# Nanobody design against mouse protein N-lysine methyltransferase METTL21D

Target sequence: AAAVEPEVEDPLWSFVRVLEKRDGTVLRLQQYGSGGVGCVVWDAAIVLSKYLETPGFSGDGAHALSRRSVLELGSGTGAVGLMAATLGADVIVTDLEELQDLLKMNIDMNKHLVTGSVQAKVLKWGEDIEDLMSPDYILMADCIYYEESLEPLLKTLKDLSGSETCIICCYEQRTMGKNPEIEKKYFELLQLDFDFEEIPLDKHDEEYRSEDIHIVYIRKKKPKPPS

Starting nanobody, numbered sequentially rather than by an antibody scheme: EVQLVESGGGLVQPGGSLRLSCAASGFSISGYTLSWVRQAPGKGLEWIGEITSGGRTYYNPSLKSLVTISRDNSKNTLYLQMNSLRAEDTATYYCTAIPDGPGTLVEFPGYWGQGTTVTVSS

Predicted starting complex, target first:
């Protein structure tokens, strides 16, 4: 076959891609082409990263990430969490154990740009959460793709969220296969415990916006008063 | 039986232009994010840019003014247009294909071509 894999002795197929920040500096992100979907930067991660830089978000004080605690779910390469850390946030990027070396590498590569803090931790959706406090923000990019992950993800969101936690979810709306049903099911389940509001497209970064990519703010519903 | 085949490489003079092609077979590119990556002799891999299934492009800032990535899903082909070539653009150029879908997919191989060599020499 013409698509011949490298010989056994070759290094992993890997490369560094960049994401340009508004100030002209760049985030450098190691990717592994043979390592699975968590090892590449996806379009929703780019859109969310650029949204965090917008003056309406980053410069408004009310949404500024400086000195805020941030936890990213399904971090993959860590692009969004690293962007948040360069904007002053104290960030925990999370993913499965197999992604930890990649996350740590990307943290090391970009630590000269970090003005807050960033560290990597293992977090498997649906499992009990030890040693994690409710953050000010939870960030998610393209985490709603597989049906079997929905209930575990929602459990994790419920367990992590305090009454003041703001979840920012960015996802690409896909029309192929089972994606429409999965997206519908996600929001049906989400609304049982959470309120949510879509951010209008004209609030996205001007260069990194698309009709198919949505940013949604999600907050835990207030407990009903005892009667 | 999945194949990615790059073509269009060769010898070109500094200042010249070159268009590389990456033809896919055994799968449809319509659901894939496609990337160009290069490796100069003795150097590591360098990301050139990518084009998503929806047609959005992202480029290495150092190369943005010199390259254009496009795709033609009806021909199952990815393209890289390079202009104003310099000696440092001498490299083997590879295309990659990754399904346009994130998450924890267990069997998600990256597909890579064998590469096509571009030599920029006066």
């Amino acid at each position: 076959a013409a698509a011949v894999e490298p010989e056994v002795e070759d290094p992993l197929w890997s490369f560094v891609r960049v994401l340009e920040k508004r100030d002209g500096t760049v985030l450098r992100l190691q990717q592994y082409g043979s390592g699975g979907v968590g090892c590449v930067v996806w379009d929703a991660a780019i859109v969310l990263s650029k949204y965090l830089e917008t003056p309406g978000f980053s410069g408004d004080g009310a949404h500024a990430l400086s000195r805020r605690s941030v936890l990213e779910l399904g971090s993959g390469t860590g692009a969004v969490g690293l962007m948040a850390a360069t904007l002053g946030a104290d960030v925990i990027v999370t993913d499965l154990e197999e992604l930890q070396d990649l996350l740590k590498m990307n943290i090391d590569m970009n630590k000269h740009l970090v003005t807050g803090s960033v560290q990597a931790k293992v977090l498997k959706w649906g499992e009990d959460i030890e040693d994690l406090m409710s953050p000010d923000y939870i960030l998610m990019a393209d985490c709603i793709y597989y049906e079997e992950s929905l209930e575990p993800l929602l459990k994790t969101l419920k367990d992590l969220s305090g009454s003041e936690t703001c979840i920012i979810c960015c996802y690409e709306q896909r029309t192929m296969g089972k994606n429409p049903e999965i997206e519908k099911k996600y929001f049906e389940l989400l609304q049982l415990d959470f309120d949510f509001e879509e951010i209008p497209l004209d609030k996205h970064d001007e260069e990194y916006r698309s009709e198919d990519i949505h940013i949604v703010y999600i907050r835990k519903k207030k407990p009903k008063p005892p009667s | 039986e999945v194949q990615l085949v790059e073509s269009g490489g060769g010898l070109v003079q500094p200042g010249g232009s070159l268009r590389l092609s990456c033809a896919a077979s055994g799968f449809s590119i319509s659901g894939y994010t496609l990337s160009w990556v290069r490796q100069a002799p003795g150097k590591g891999l360098e990301w050139i840019g990518e084009i998503t299934s929806g047609g959005r492009t992202y480029y290495n800032p150092s190369l943005k003014s010199l390259v254009t990535i496009s795709r033609d899903n009806s021909k199952n082909t990815l393209y890289l247009q390079m202009n104003s070539l310099r000696a440092e653009d001498t490299a083997t150029y590879y295309c990659t294909a990754i399904p346009d879908g994130p998450g924890t997919l267990v069997e998600f191989p990256g597909y890579w071509g064998q590469g096509t060599t571009v030599t920029v020499s006066s």

All structures and changes in binding described here are computer predictions, not laboratory measurements.

## CDR3 and the target loop around Val37

Trial 1 makes Leu105Ser + Phe108Leu + Gly110Ser in the binder's CDR3. In the starting design, Leu105 rests against target Val37, Phe108 lies on target Gly36, and Gly110 shares a backbone hydrogen bond with target Gly33. Predicted binding is essentially unchanged, so the starting design remains the parent, the best design so far and the basis for the next edits.

The binder shifts, with Ser105 meeting target Trp42 and Ser110 bonding to the backbone of target Gly33, while Leu108 finds no steady partner. Binder Val106 takes over the contact with target Val37, which may offset the losses.

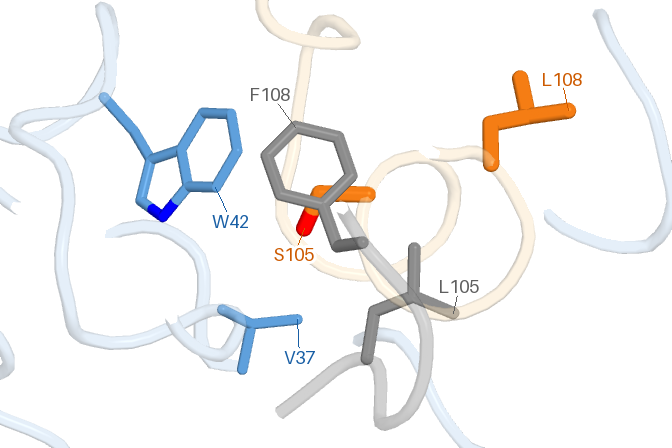
Leu105Ser + Phe108Leu near target Val37 and Trp42, with the old binder laid onto the new pose, old side chains in gray, new ones in orange and target residues in blue. Each close-up shows one of several predicted models, with close polar atoms joined by dashes; a bond that most other predictions lack is treated as absent in the text.

Trial 2 applies only Leu105Ser + Phe108Leu, again replacing the side chains that meet target Val37 and Gly36. The result is a comparable predicted binder, and the parent stays. Ser105 now touches target Glu98 and Leu99, while Leu108 lies against target Gly36 and Val37 and shares a backbone hydrogen bond with target Gly35. This stretch of CDR3 seems able to trade contacts at little cost.

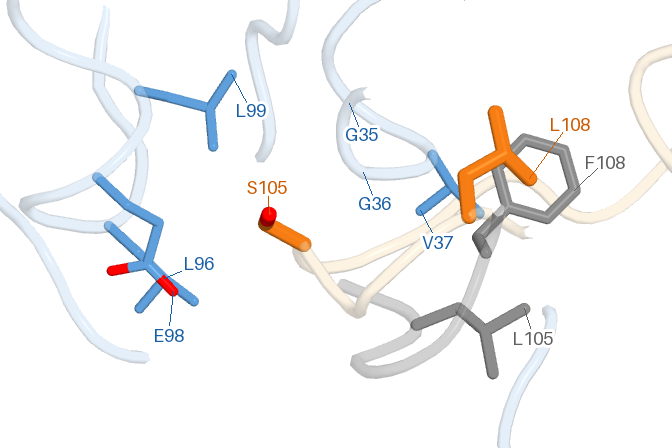
Leu105Ser + Phe108Leu with target Gly35, Gly36, Val37, Glu98 and Leu99, the old binder overlaid on the new pose.

Trial 3 combines Pro102Gly + Thr104Ile + Phe108Arg. Binder Pro102 nestles against target Trp42, Asp142 and Tyr145, and its backbone bonds to target Tyr146. Thr104 grazes target Val37 and Tyr146, and Phe108 covers target Gly36. This variant is a poorer predicted binder and is dropped. It cannot be placed reliably on the target, so its contacts are unknown. Glycine may loosen the loop while removing proline's nonpolar surface, but the other edits could also be responsible.

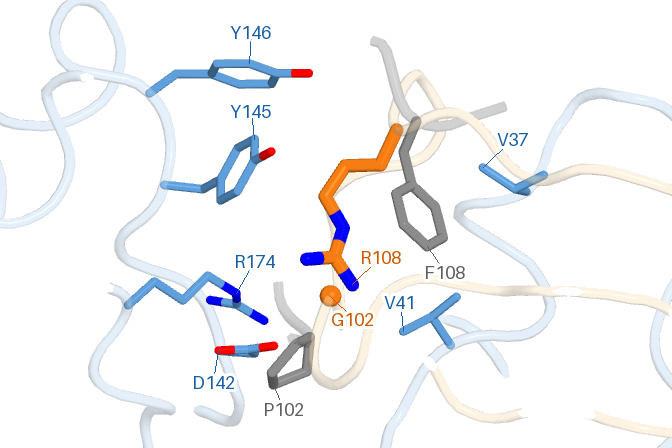
Phe108Arg + Pro102Gly with target Val37, Asp142, Tyr145 and Tyr146, the old binder overlaid on the new pose.

## CDR2 and target Asp43

Trial 4 introduces Tyr58Ile + Tyr59Trp + Phe108Trp. Binder Tyr58 hydrogen-bonds to target Asp43 and leans on target Ile46 and Tyr208. Tyr59 only brushes target Val18, and Phe108 sits on target Gly36. The edits give a poorer predicted binder and are not kept. No dependable bound arrangement emerges. Isoleucine lacks both the hydroxyl and the ring of Tyr58, a plausible cost, though either bulky tryptophan might also interfere.

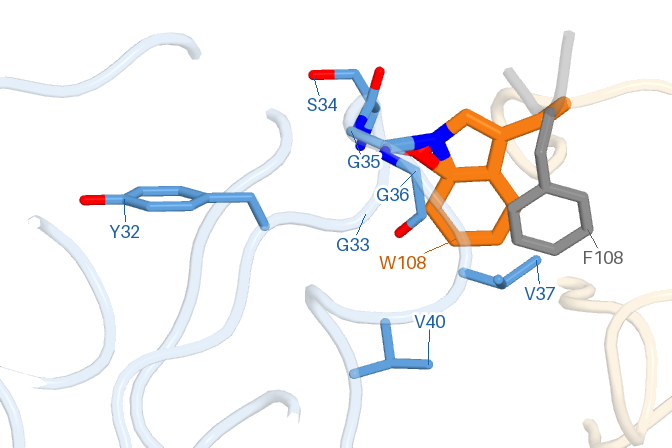
Phe108Trp beside the target stretch from Tyr32 to Val37, and target Val40.

Trial 5 pairs Thr52Ser + Pro99Glu. Both old residues make only glancing contact, Thr52 with target Asp43 and Pro99 with target Trp42. This design is a far better predicted binder and becomes the parent.

In a shifted pose, Ser52 hydrogen-bonds to target Asp43, while Glu99 still hardly reaches target Trp42. Binder Pro102, Thr104 and Leu105 gain contacts with target Arg174, Tyr146 and Glu98, respectively. Without threonine's methyl group, serine may aim its hydroxyl at the carboxylate more easily, and removing a proline may let CDR3 resettle. The trial does not separate these effects.

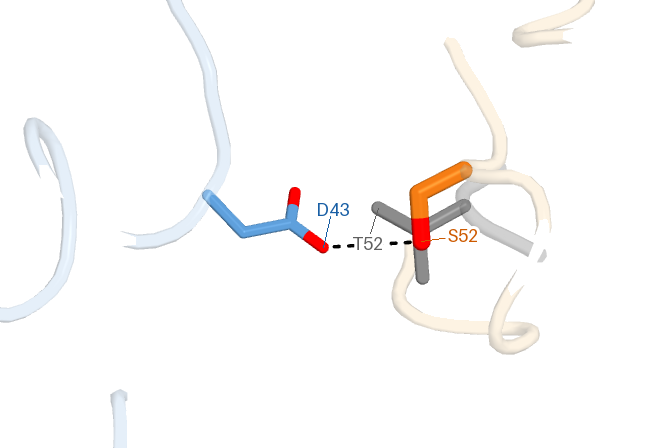
Thr52Ser beside target Asp43.

## Binder positions 104 to 109 and the target's glycine-rich stretch

Trial 6 brings Leu105Ser + Phe108Leu to the new parent. Here Leu105 touches target Val37, Glu98 and Leu99, and Phe108 shares a backbone hydrogen bond with target Gly36. The variant is probably a poorer predicted binder, and the parent stands.

The binder moves, Ser105 bonds through its backbone to target Tyr146, and Leu108 meets target Val37 and Trp42. The bond from binder Ser52 to target Asp43 disappears, and binder Asp100 approaches the similarly charged target Glu172. Either change could explain why a previously neutral pair now seems costly.

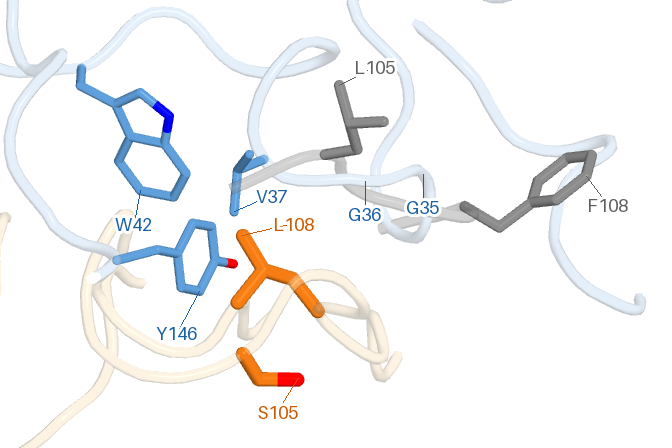
Phe108Leu + Leu105Ser with target Gly36, Val37, Trp42 and Tyr146, the old binder overlaid on the new pose.

Trial 7 makes Val106Gly + Glu107Tyr + Phe108Leu. Binder Val106 touches target Tyr32 and shares a backbone bond with target Gly38. Glu107 skims target Gly36, the backbone partner of binder Phe108. A poorer predicted binder results and is set aside.

In the altered pose, Gly106 and Leu108 form backbone bonds with target Val37 and Gly35, respectively. Tyr107 lies on target Gly36, and Leu108 reaches target Val37 and Trp42. However, binder Pro102 leaves target Trp42 and Asp142, suggesting that the rearrangement unseats the loop's tip.

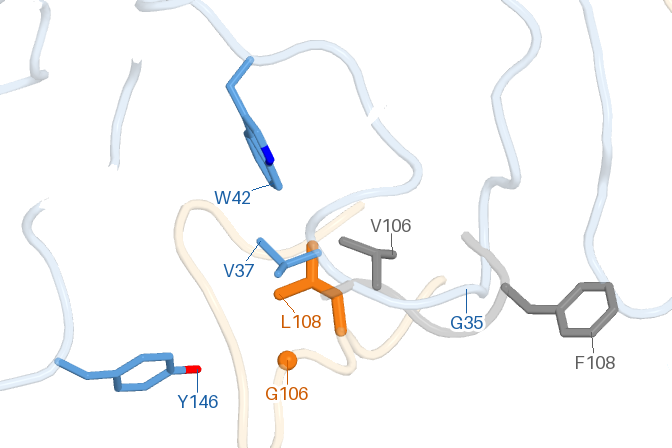
Phe108Leu + Val106Gly with target Gly35, Val37, Trp42 and Tyr146, the old binder overlaid on the new pose.

Trial 8 tests Thr104Trp + Leu105Tyr. Binder Thr104 hydrogen-bonds to target Tyr146, and Leu105 contacts target Val37, Glu98 and Leu99. Predicted binding stays about level, so neither edit is kept. Trp104 settles against target Cys39, Leu96 and Leu99, and Tyr105 against target Val37, each adding a backbone bond. Binder Pro102 again loses target Trp42 and Asp142, which may cancel what the larger rings add.

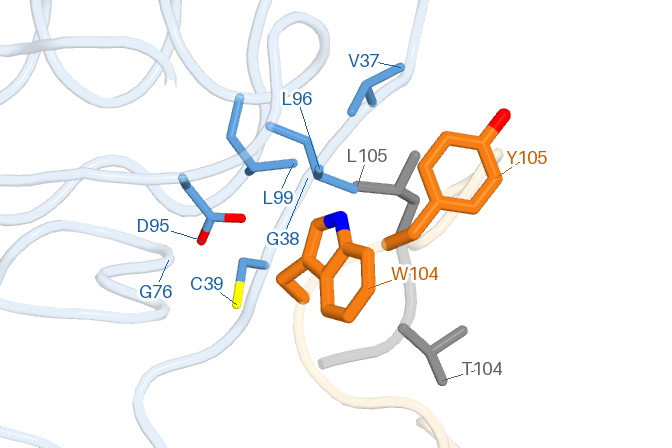
Thr104Trp + Leu105Tyr with target Val37, Gly38, Cys39, Leu96 and Leu99.

Trial 9 joins Phe108Leu + Pro109Thr. Binder Phe108 has its backbone bond to target Gly36, and Pro109 rests on target Tyr32. The pair yields a better predicted binder, which becomes the parent.

The pose adjusts, and Leu108 fits against target Gly36, Val37 and Trp42, a largely nonpolar patch suited to leucine. Thr109 has no steady partner, while binder Trp112 gains a hydrogen bond to the backbone of target Leu12. Earlier designs with Leu108 bring no gain, so its value probably depends on its neighbors, perhaps on the backbone freedom that comes from replacing Pro109.

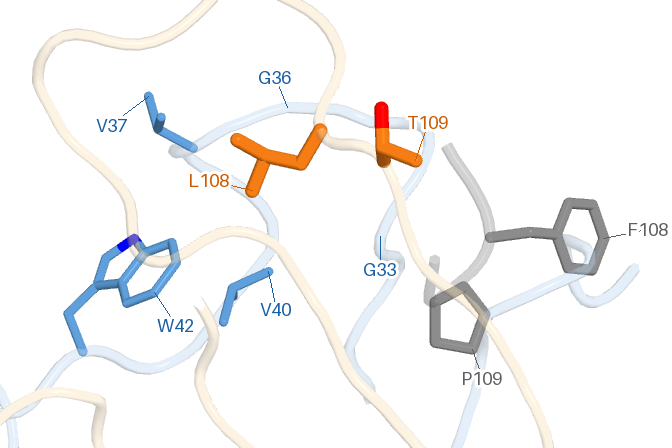
Phe108Leu + Pro109Thr with target Gly36, Val37 and Trp42, the old binder overlaid on the new pose.

## The CDR3 tip and its flanks

Trial 10 makes Gly101Phe + Val106Tyr + Glu107Arg. The old residues touch only lightly: Gly101 at target Val37 and Trp42, Val106 along target Gly35 to Val37, and Glu107 at target Ser34 and Gly36. This is a similar predicted binder to the parent, which is retained.

Phe101 meets target Met176, Tyr106 touches target Tyr146 and hydrogen-bonds to target Glu148, and Arg107 bonds to the backbone of target Ser34. These gains may be balanced by the loss of two polar links, binder Ser52 to target Asp43 and binder Lys64 to target Glu207.

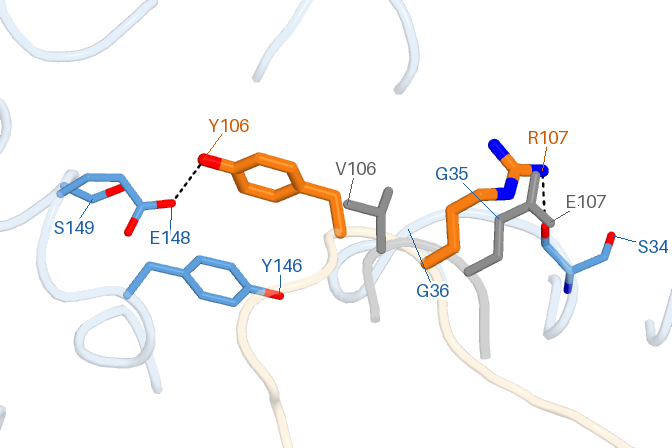
Val106Tyr + Glu107Arg with target Ser34, Gly35, Gly36, Tyr146 and Glu148.

Trial 11 makes Gly101Phe + Gly103Glu + Val106Tyr. Binder Gly101 and Val106 start with the same light contacts, and Gly103 has no consistent partner. The design is a better predicted binder, and all three edits pass into the parent.

Phe101 now sits among target Val37, Trp42, Asp142, Tyr145, Tyr146 and Arg174, and binder Pro102 regains its backbone bond to target Tyr146. Glu103 and Tyr106 merely graze the target. Filling an aromatic-lined pocket with a ring is the likeliest benefit. Yet the same phenylalanine lies elsewhere in trial 10, so binder positions 103 and 107 may influence where it lands.

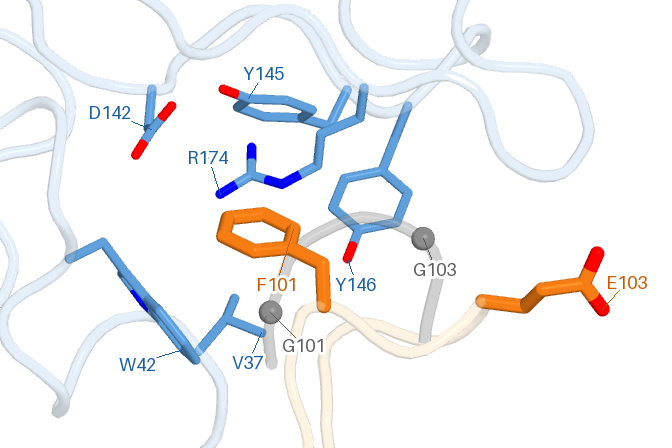
Gly101Phe + Gly103Glu with target Val37, Trp42, Asp142, Tyr145, Tyr146 and Arg174.

Trial 12 applies Phe101Gly + Glu103Leu + Leu108Phe. Binder Phe101 occupies that pocket, Glu103 brushes target Tyr146, and Leu108 covers target Gly36, Val37 and Trp42. The outcome is a poorer predicted binder, leaving the parent in place. In a changed pose, Gly101 offers only a backbone bond to target Trp42. Leu103 reaches target Gly38, Cys39 and Gly76, and Phe108 touches target Gly38 and Trp42. These contacts apparently cannot make up for the missing ring at position 101.

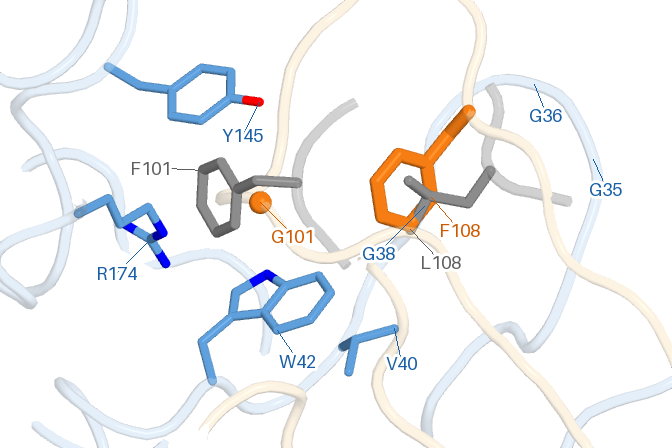
Phe101Gly + Leu108Phe with target Gly36, Gly38, Trp42, Tyr145 and Arg174.

Trial 13 pairs Ala97Ile + Leu108Met. Binder Ala97 just reaches target Trp13, while Leu108 lies on target Gly36, Val37 and Trp42. This is a far poorer predicted binder and is discarded. Neither new side chain holds a steady contact, and as the binder shifts, its Ser52 and Tyr58 lose interactions with target Asp43. Branched isoleucine may crowd the base of CDR3, or flexible methionine may seat less well than leucine.

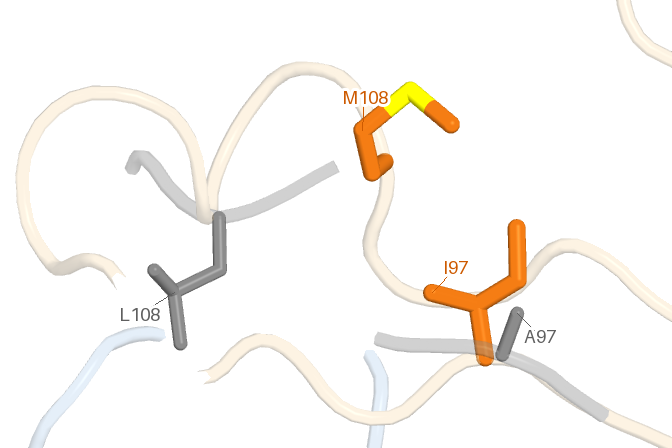
Leu108Met + Ala97Ile, the old binder overlaid on the new pose, with no target residue near enough to draw.

Trial 14 combines Thr33Phe + Phe101Glu. Binder Thr33, in CDR1, grazes target Trp42, and Phe101 fills the pocket beside that residue. The variant proves a far poorer predicted binder, and the parent is unchanged.

Phe33 touches target Val40. Glu101 lies against target Arg174 and Met176 and makes hydrogen bonds with target Tyr145, Thr175 and Met176, but gives up the ring's packing against the aromatic walls. A carboxylate probably suits this pocket badly, especially near target Asp142, although Phe33 may share the blame.

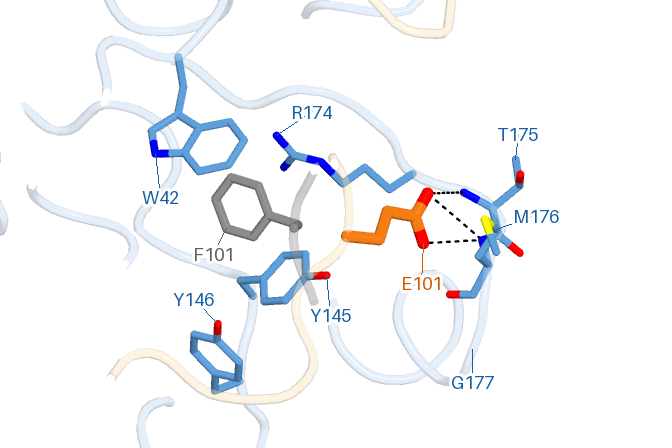
Phe101Glu with target Trp42, Tyr145, Tyr146, Arg174, Thr175 and Met176.

Trial 15 tests Glu103Ile + Glu107Tyr, replacing glutamates that skim target Tyr146 and Gly36, respectively. Predicted binding is about the same, and the edits are not adopted. Ile103 hardly reaches target Met176, while Tyr107 rests on target Ser34 and Gly35. Binder Pro102 gains packing against target Tyr145 and Tyr146, but binder Ser52 and Lys64 lose their links to target Asp43 and Glu207, in what looks like an even exchange.

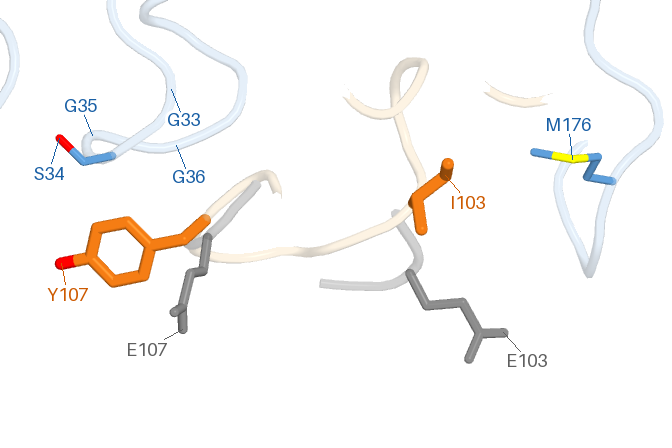
Glu107Tyr + Glu103Ile with target Gly33, Ser34, Gly35, Gly36 and Met176.

## The whole interface

The best design comes from trial 11 and is a far better predicted binder than the start, with a confidently modelled interface. It carries Thr52Ser + Pro99Glu + Gly101Phe + Gly103Glu + Val106Tyr + Phe108Leu + Pro109Thr.

Final sequence: EVQLVESGGGLVQPGGSLRLSCAASGFSISGYTLSWVRQAPGKGLEWIGEISSGGRTYYNPSLKSLVTISRDNSKNTLYLQMNSLRAEDTATYYCTAIEDFPETLYELTGYWGQGTTVTVSS

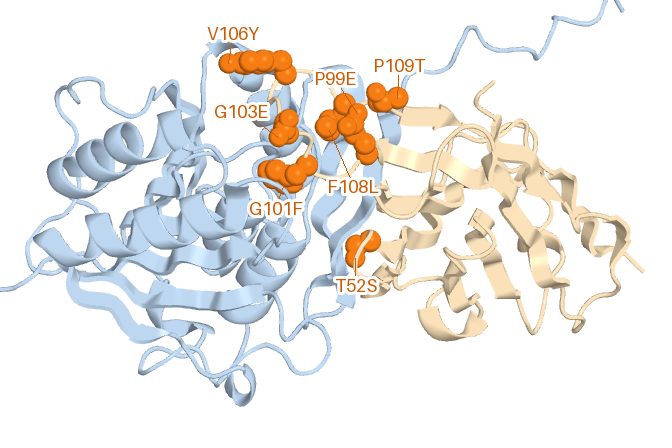
The whole final complex, with the target in pale blue, the binder in pale orange and side chains that differ from the start as orange spheres.

In CDR3, the predictions favor nonpolar side chains around target Val37 and Trp42: an aromatic ring at binder position 101, reaching target Tyr145 and Tyr146, and leucine at 108. Binder Pro102 adds a backbone bond beside the ring. Binder Glu99, Glu103, Tyr106 and Thr109 make little direct contact and may shape the loop or simply be passengers, since no edit is tested alone.

In CDR2, the favored pattern is hydrogen-bond donors and positive charge facing an acidic patch. Binder Ser52 bonds to target Asp43, Arg56 forms salt bridges with target Asp43 and Glu172, and Tyr58 lays its ring against target Ile46 and Tyr208. Nearby, binder Glu50 pairs with target Arg17. The unedited framework completes the surface: binder Val37, Trp47 and Trp112 surround target Phe15, and binder Lys64 pairs with target Glu20 and Glu207.

The predictions disfavor combinations that replace the binder's Phe101 with glycine or an acid, remove Pro102 or Tyr58, or put isoleucine at 97 with methionine at 108. Extra aromatic bulk at 104, 105 or 107 brings no clear predicted gain. They favor a CDR3 that fills the aromatic pocket while CDR2 keeps its hold on target Asp43.